# A minibinder against a NusG family protein from Erysipelotrichaceae

Target sequence: MNWYIVHVKSGKCQEIIDYLNTDQNIYAFLPKMEKWFSNSHIKEFQTSYMYPDYIFIRTSLNQEEFKMKYDDFFRSIRQMADLLEYDGMIALTSVEQMLLEKMFDNQDVIKHSTGHIVDSHLMINEGPLIGLEKRIKKIDRHKRVAILDCNIFGRIMKVPLEVISKS

Starting minibinder, 66 residues: MKFLKSAENSEEYKKALKEIEKVVKEYKENGYDDIFSVLTAIRKILMKYGLDIDPAPDVLQELMSN

The two are predicted to dock like this:
Amino acid sequence: MNWYIVHVKSGKCQEIIDYLNTDQNIYAFLPKMEKWFSNSHIKEFQTSYMYPDYIFIRTSLNQEEFKMKYDDFFRSIRQMADLLEYDGMIALTSVEQMLLEKMFDNQDVIKHSTGHIVDSHLMINEGPLIGLEKRIKKIDRHKRVAILDCNIFGRIMKVPLEVISKS
Amino acid sequence: MKFLKSAENSEEYKKALKEIEKVVKEYKENGYDDIFSVLTAIRKILMKYGLDIDPAPDVLQELMSN
């Protein structure tokens, strides 16, 4: 499965997604993750957009097929959106794509993981961080995030983690 | 509005064009703020008649021209 990324400049993300998704070979989406929300009355994980101006495209079309079908489209909308290129039509490294594929659920959401600390060692009990422990650079327990050794779109990747106990 | 030159004379193209003209007329009369909703409607019409065409270059040129 091939991935492409579109950076939207116009605020028309969903409309572009809906257009692209008319093609049965295209799955375009805005990825989401859970984020910890806390005020005096509410403390809970809430779902929000990870990258609100970046459309992710999954497709069976290879680079040549995708360019043949959509190059004129993206040229015609270039004032509103850019198809990001990294080594041609690919805007993510293979490592970046693998991490996201592992962490997304079947609704393209990164849910929070849970874990506990024993003798300064983090152990992941549930969630998408299972199997990614070596990627965790540090933890912010107050903000309920794990900071990964990965940057996507120039942004440090922070994913939801709740440490439920420390001993 | 003219796209898919190789299909211009097909019966399917002619039927699709009639429906597309209604969508374009409604857009022009109502002043849709969202051109991609129009593109989506047009592409669905083309697919209904078996035409796997990206209408966006021609439609954007027509609807966003001066």

The target is a transcription termination/antitermination NusG family protein from Erysipelotrichaceae, or possibly one domain of it. All structures and effects on binding here are computed rather than measured, reflecting how a structure prediction model judges the interface.

The site is mostly helical. Target Ile16, Tyr19, Phe73, Ile77 and Met80 offer a largely nonpolar surface, bordered by the polar groups of Glu15, Thr22, Asp23, Lys69 and Tyr70. The binder meets it with helices 3 and 4 and nearby loops. Each round mutates the working design, meaning the best so far.

## Helix 3 and its flanking loops

Round 1 puts tryptophan in place of the binder's Arg43, in helix 3, and methionine in place of Leu60, in helix 4. Predicted affinity falls sharply. Arg43 lies against target Tyr19 and Tyr70, hydrogen-bonds to Thr22 and Tyr70, and forms a salt bridge with Asp23, while Leu60 touches target Ser76. The variant cannot be placed reliably. Losing arginine's polar links is a plausible cause, but the two mutations are not separated.

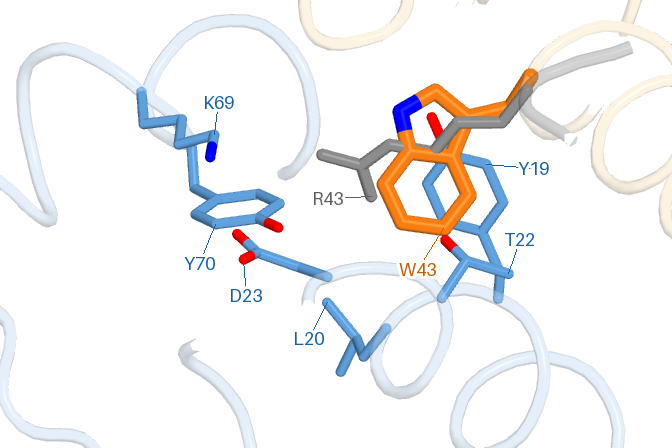
Tryptophan (orange) in place of Arg43 (gray), laid onto the earlier pose, with target residues including Tyr19, Asp23 and Tyr70 in blue. Dashes in these pictures mark polar contacts in a single prediction; the text counts only contacts that most of the models share.

Round 2 tries isoleucine in place of binder Arg43 alone, and the design ranks far worse. No dependable complex emerges. A short hydrocarbon side chain can neither pair with target Asp23 nor hydrogen-bond to Thr22 and Tyr70, which suggests that arginine's reach and charged tip matter here.

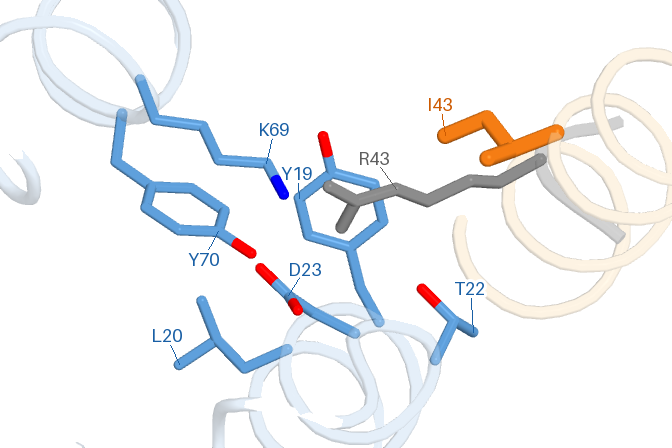
Isoleucine in place of Arg43, near target Tyr19, Thr22, Asp23 and Tyr70.

In round 3, helix 3 takes tyrosine in place of Phe36 and isoleucine in place of Leu39. The pair is predicted to weaken binding greatly. Binder Phe36 nestles among target Lys12, Glu15, Ile16, Phe73, Ile77 and Met80, and Leu39 rests on target Tyr19. The new contacts are uncertain, but a hydroxyl could be costly to bury in this mostly greasy pocket.

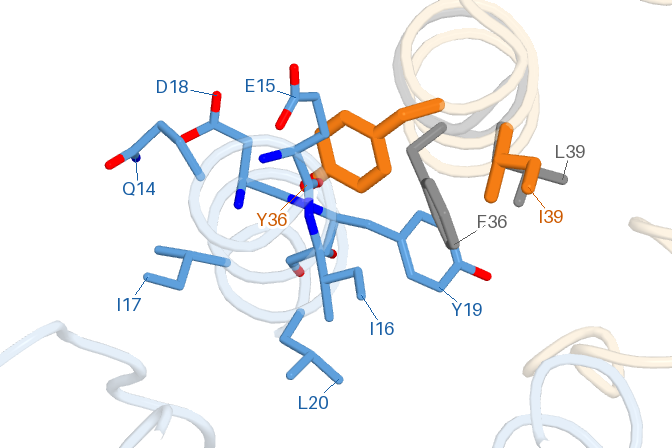
Tyrosine in place of Phe36 and isoleucine in place of Leu39, overlaid on the earlier pose beside target Glu15, Ile16 and Tyr19.

With tryptophan in place of binder Thr40, the round 4 variant is expected to be a much weaker binder. This helix 3 threonine only grazes target Asp18, Tyr19 and Thr22, and the variant has no well-defined position on the target. Light contact need not mean spare room: the gap may be too narrow for an indole ring.

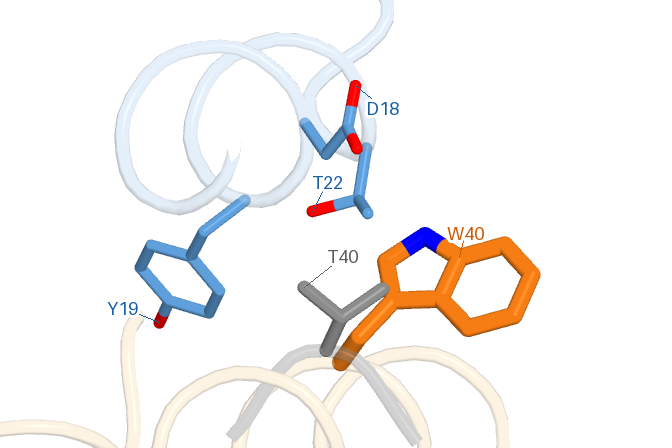
Tryptophan in place of Thr40, with target Asp18, Tyr19 and Thr22.

Round 5 combines tyrosine in place of binder Phe36 with glycine in place of Ala56, and ranks far worse. Ala56, in the loop before helix 4, touches target Tyr19 and Phe73. Glycine removes its methyl group and may loosen the loop, possibly adding to the cost of tyrosine's hydroxyl. The modelled complex is too uncertain to check either idea.

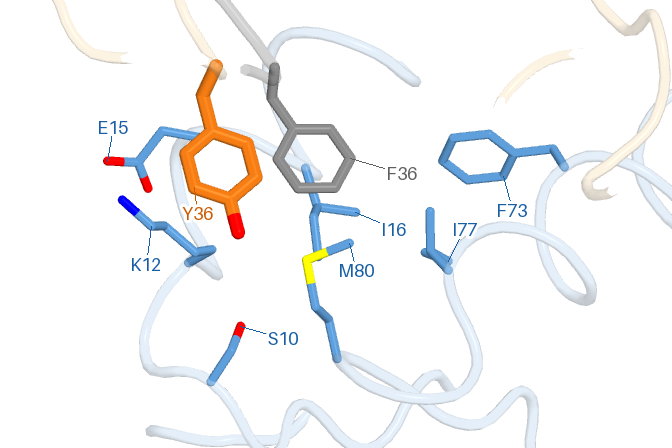
Tyrosine in place of Phe36, overlaid on the earlier pose among target Ile16, Phe73, Ile77 and Met80.

Round 6 introduces arginine in place of binder Asp34 and histidine in place of Phe36. Predicted affinity falls steeply. Asp34, in the loop before helix 3, sits against the similarly charged target Glu15, so reversing its charge looks reasonable. Yet no clear binding mode results. Putting polar histidine in the pocket may outweigh any benefit, though arginine's own effect is unknown.

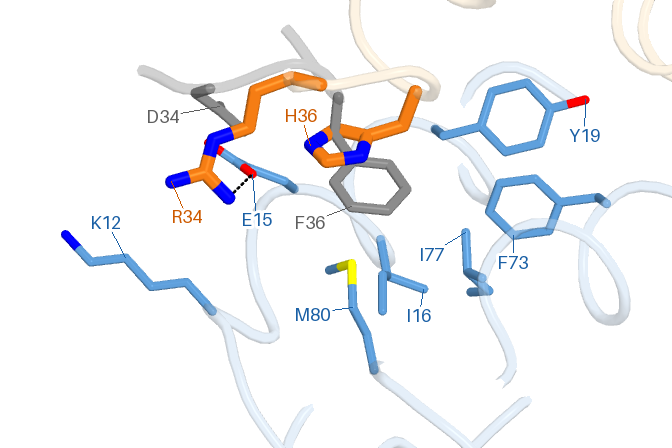
Histidine in place of Phe36 and arginine in place of Asp34, with target Glu15, Ile16, Phe73 and Met80.

Asparagine in place of binder Phe36 and isoleucine in place of Arg43, in round 7, are predicted to diminish binding severely. The variant's placement is unresolved. Isoleucine already carries a large penalty alone, so this says little about asparagine, although a small amide seems a poor substitute for a ring beside target Ile16 and Phe73.

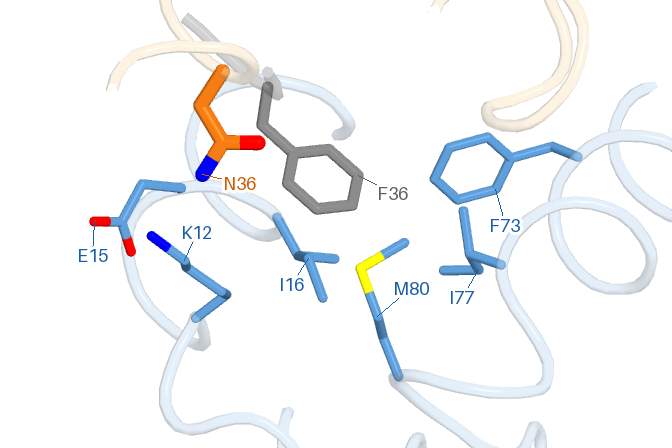
Asparagine in place of Phe36, laid onto the earlier pose near target Ile16, Phe73 and Met80.

Round 8 pairs tyrosine in place of binder Phe36 with isoleucine in place of Met47. The result ranks far worse. Met47, further along helix 3, leans on target Thr22, and what replaces that contact cannot be read with confidence. Tyrosine is again a suspect, but isoleucine, branched close to the backbone, may also suit the helix less well.

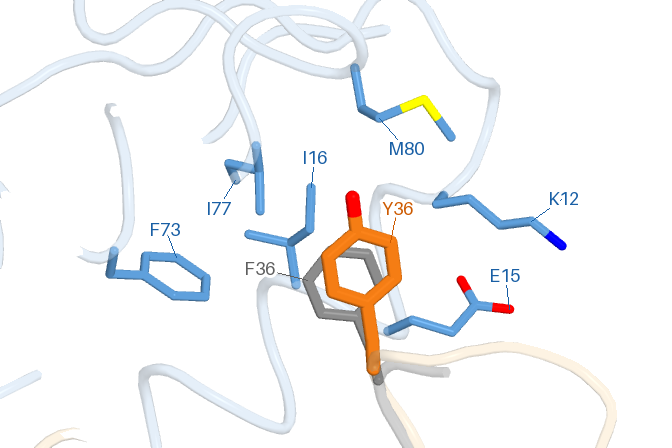
Tyrosine in place of Phe36, with target Lys12, Ile16, Phe73 and Met80.

In round 9, asparagine goes in place of both binder Arg43 and Ala56, and predicted affinity falls a long way. There is no trustworthy pose to inspect. Asparagine probably cannot reproduce arginine's reach to target Asp23 and Tyr70, and at binder position 56 it brings a polar group to where a methyl meets target aromatic rings.

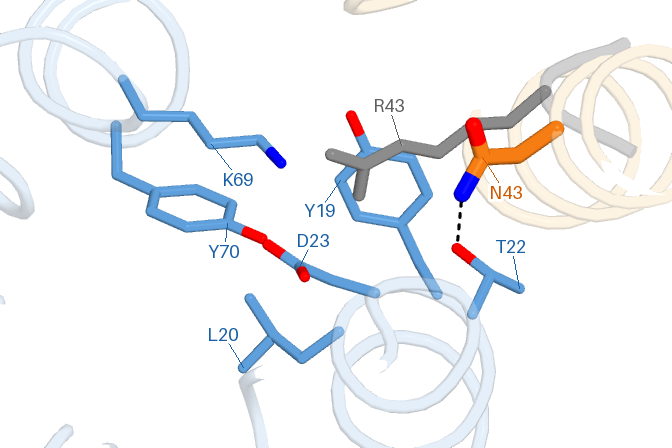
Asparagine in place of Arg43, near target Thr22, Asp23 and Tyr70.

Round 10 tests tyrosine in place of binder Phe36 with leucine in place of Pro55. A much weaker binder is expected. Pro55 only brushes target Tyr19 but may stiffen its loop, and the variant does not dock convincingly. Tyrosine has now fared badly alongside four different mutations, which implicates it without isolating it.

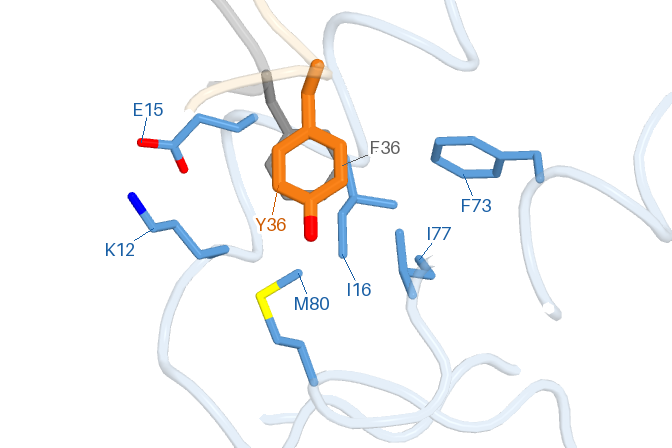
Tyrosine in place of Phe36, beside target Glu15, Ile16, Phe73 and Ile77.

## Helices 3 and 4

Round 11 places lysine in place of binder Ser37 and isoleucine in place of Leu60. Predicted affinity rises. Neither serine nor lysine at this helix 3 position keeps a steady hold on the target. In helix 4, Ile60 retains leucine's contact with target Ser76 and adds Phe73. That extra nonpolar packing may explain the gain, though the mutations are not tested separately. Both enter the working design.

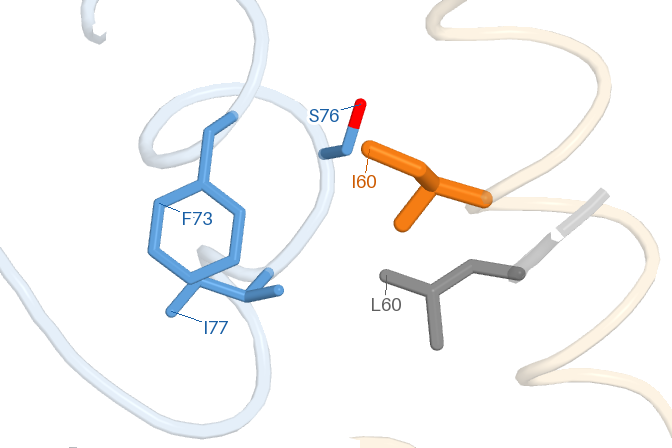
Isoleucine in place of Leu60, with target Phe73, Ser76 and Ile77.

Phenylalanine in place of binder Thr40, in round 12, is predicted to weaken binding drastically. Threonine now skims target Tyr19 and Thr22, and with the ring present the binder's orientation becomes uncertain. As with tryptophan, crowding between the helices is a likely explanation.

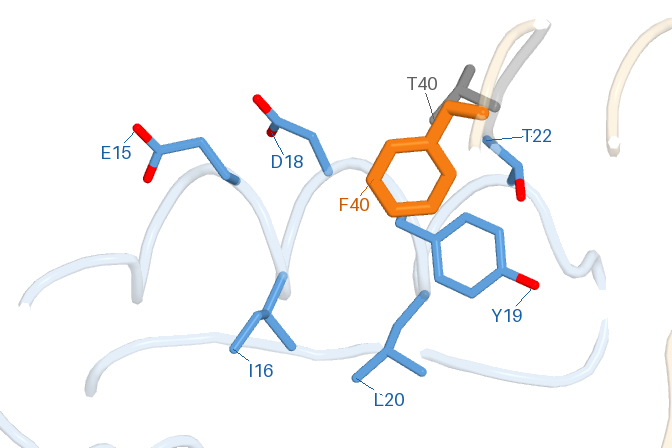
Phenylalanine in place of Thr40, overlaid on the earlier pose by target Asp18, Tyr19 and Thr22.

Round 13 uses isoleucine in place of binder Thr40 and valine in place of Arg43, and ranks far worse. In the working design, Arg43 hydrogen-bonds to target Thr22, Tyr70 and the backbone of Tyr19. Valine's side chain can do none of this, which could account for the poorly defined complex. Whether binder position 40 tolerates isoleucine stays open.

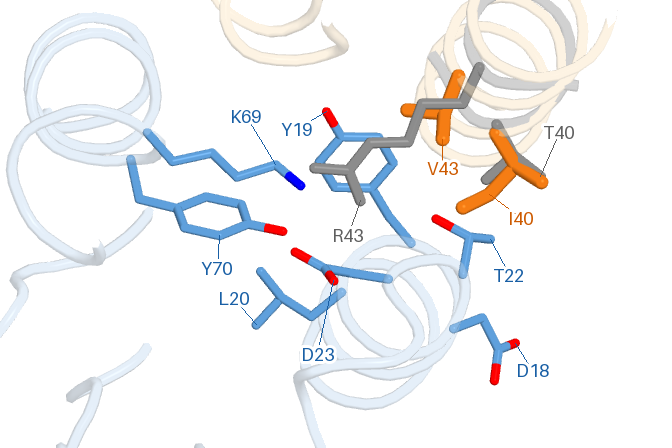
Valine in place of Arg43 and isoleucine in place of Thr40, laid onto the earlier pose with target Tyr19, Thr22 and Tyr70.

For round 14, the binder has asparagine in place of Phe36 and lysine in place of Arg43. Predicted affinity falls heavily, and the new contacts cannot be assigned. Lysine keeps the charge but lacks arginine's flat, multiply hydrogen-bonding tip. Because the pocket loses its nonpolar occupant at the same time, lysine cannot be judged alone.

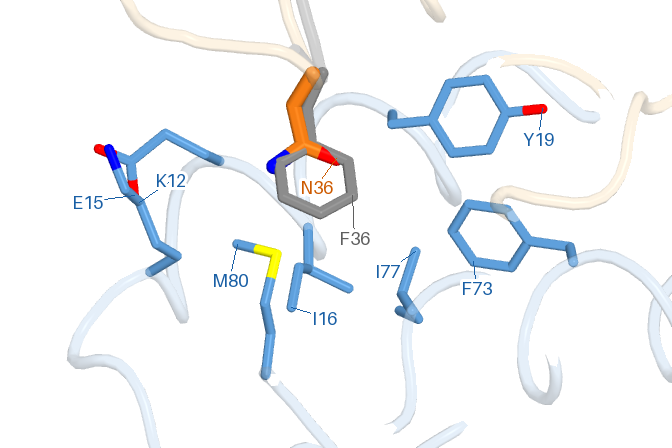
Asparagine in place of Phe36, overlaid on the earlier pose among target Ile16, Tyr19, Phe73 and Met80.

Round 15 tries methionine in place of binder Phe36, which is predicted to strengthen binding. Met36 keeps the contacts with target Glu15, Ile16, Phe73 and Met80, gives up Lys12 and Ile77, and adds Tyr19. Binder Lys37 also settles against target Glu15. The pocket appears to prefer a nonpolar side chain without requiring a ring, and a flexible one may follow its shape better. Met36 is carried forward.

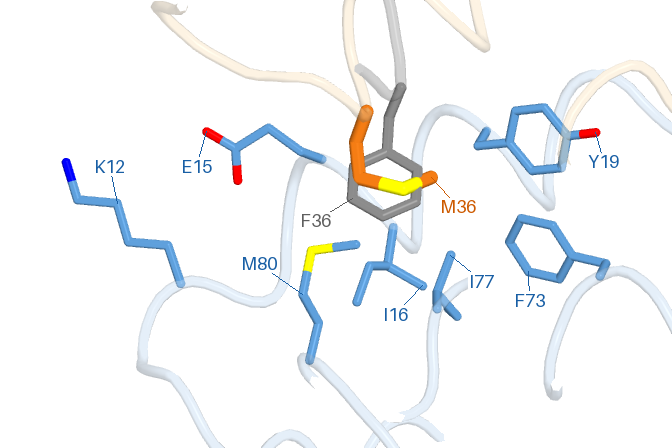
Methionine in place of Phe36, with target Glu15, Ile16, Tyr19, Phe73 and Met80.

## The loop before helix 4

Round 16 brings asparagine in place of binder Asp54 and proline in place of Ala56. Together they are predicted to boost binding. At this stage Asp54 hydrogen-bonds to the backbone of target Phe73. Asn54 instead bonds to target Tyr19 and the backbone of Lys69, and lies against Tyr70 and Phe73. Pro56 gives up alaninine-sized packing against target Phe73 and makes no lasting contact.

Elsewhere, binder Ile60 regains contact with target Phe73, and binder Met64 reaches target Met80. In exchange, Met36 leaves target Phe73, Arg43 loses its hydrogen bonds to target Tyr19 and Thr22, and binder Asp52 nears the like charge of target Asp23. A neutral amide may sit among aromatic rings more easily than a carboxylate, and proline may steady the loop, but their effects cannot be separated. The working design takes both.

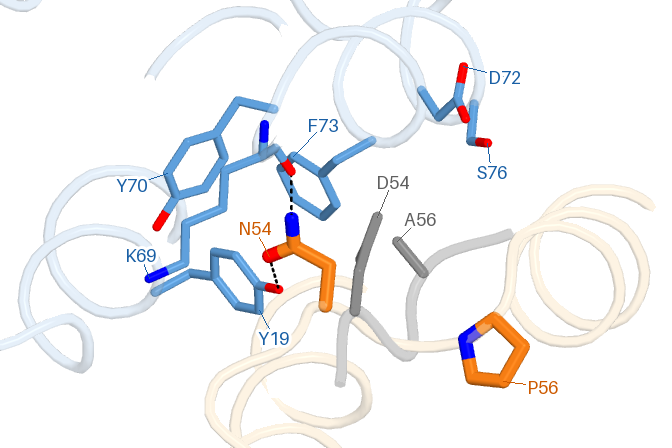
Asparagine in place of Asp54 and proline in place of Ala56, with target Tyr19, Lys69, Tyr70 and Phe73.

## The rim and its surroundings

In round 17, glutamine in place of binder Glu21 and leucine in place of Met47 leave predicted affinity about the same. Position 21, in helix 2, has no persistent target contact either way, and Leu47 touches target Thr22 as methionine does. Binder Arg43 and Lys44 gain contacts with that threonine, to no evident advantage. Neither mutation is kept.

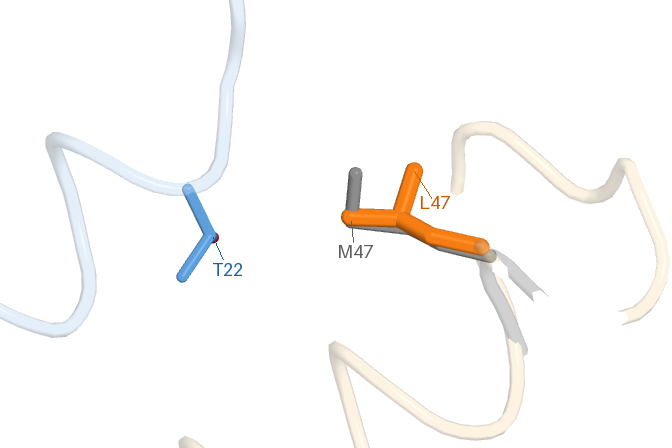
Leucine in place of Met47, beside target Thr22.

Round 18 puts leucine in place of binder Val59, in helix 4, and ranks about level with the working design. Neither side chain consistently meets the target, which fits the outcome, although binder Lys44 picks up contact with target Thr22. Valine stays.

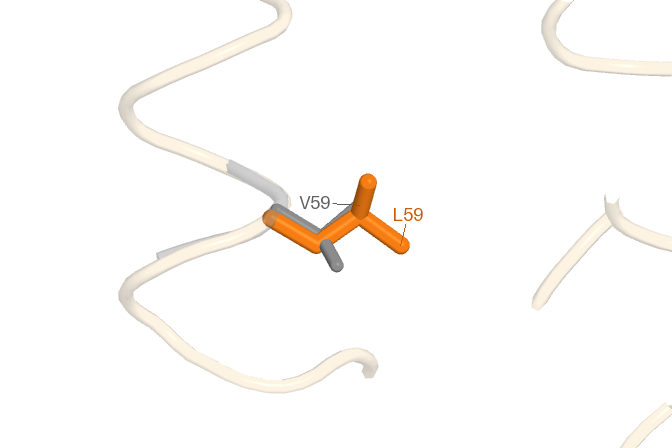
Leucine in place of Val59, with no target residue near enough to be drawn.

## What the target wants from a binder

The best design overall comes from round 16 and ranks far better than the start. It carries Met36, Lys37, Asn54, Pro56 and Ile60, and its interface is predicted with confidence.

Final sequence: MKFLKSAENSEEYKKALKEIEKVVKEYKENGYDDIMKVLTAIRKILMKYGLDINPPPDVIQELMSN

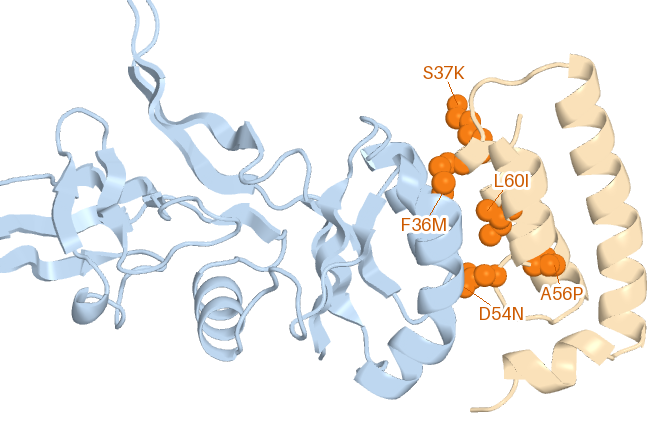
The whole final complex, with the target pale blue, the binder pale orange and the side chains that differ from the start as orange spheres.

The predictions favor a nonpolar side chain at binder position 36, with methionine ahead of phenylalanine, against target Ile16, Tyr19 and Met80. They also favor arginine at 43, long and charged enough to lie along target Tyr19 while engaging Asp23 and Tyr70. With less certainty, since they arrive in paired mutations, they favor a neutral amide at 54 alongside proline at 56, and isoleucine at 60 against target Phe73 and Ser76. Binder Leu39 and Pro55 add packing around target Tyr19, binder Asp52 pairs with target Lys69, and position 47 appears to accept methionine or leucine.

The clearest things to avoid are bulky aromatic rings at binder position 40 and the loss of Arg43. Polar groups at 36, even tyrosine's hydroxyl, also look unfavorable, although that evidence comes only from combined mutations.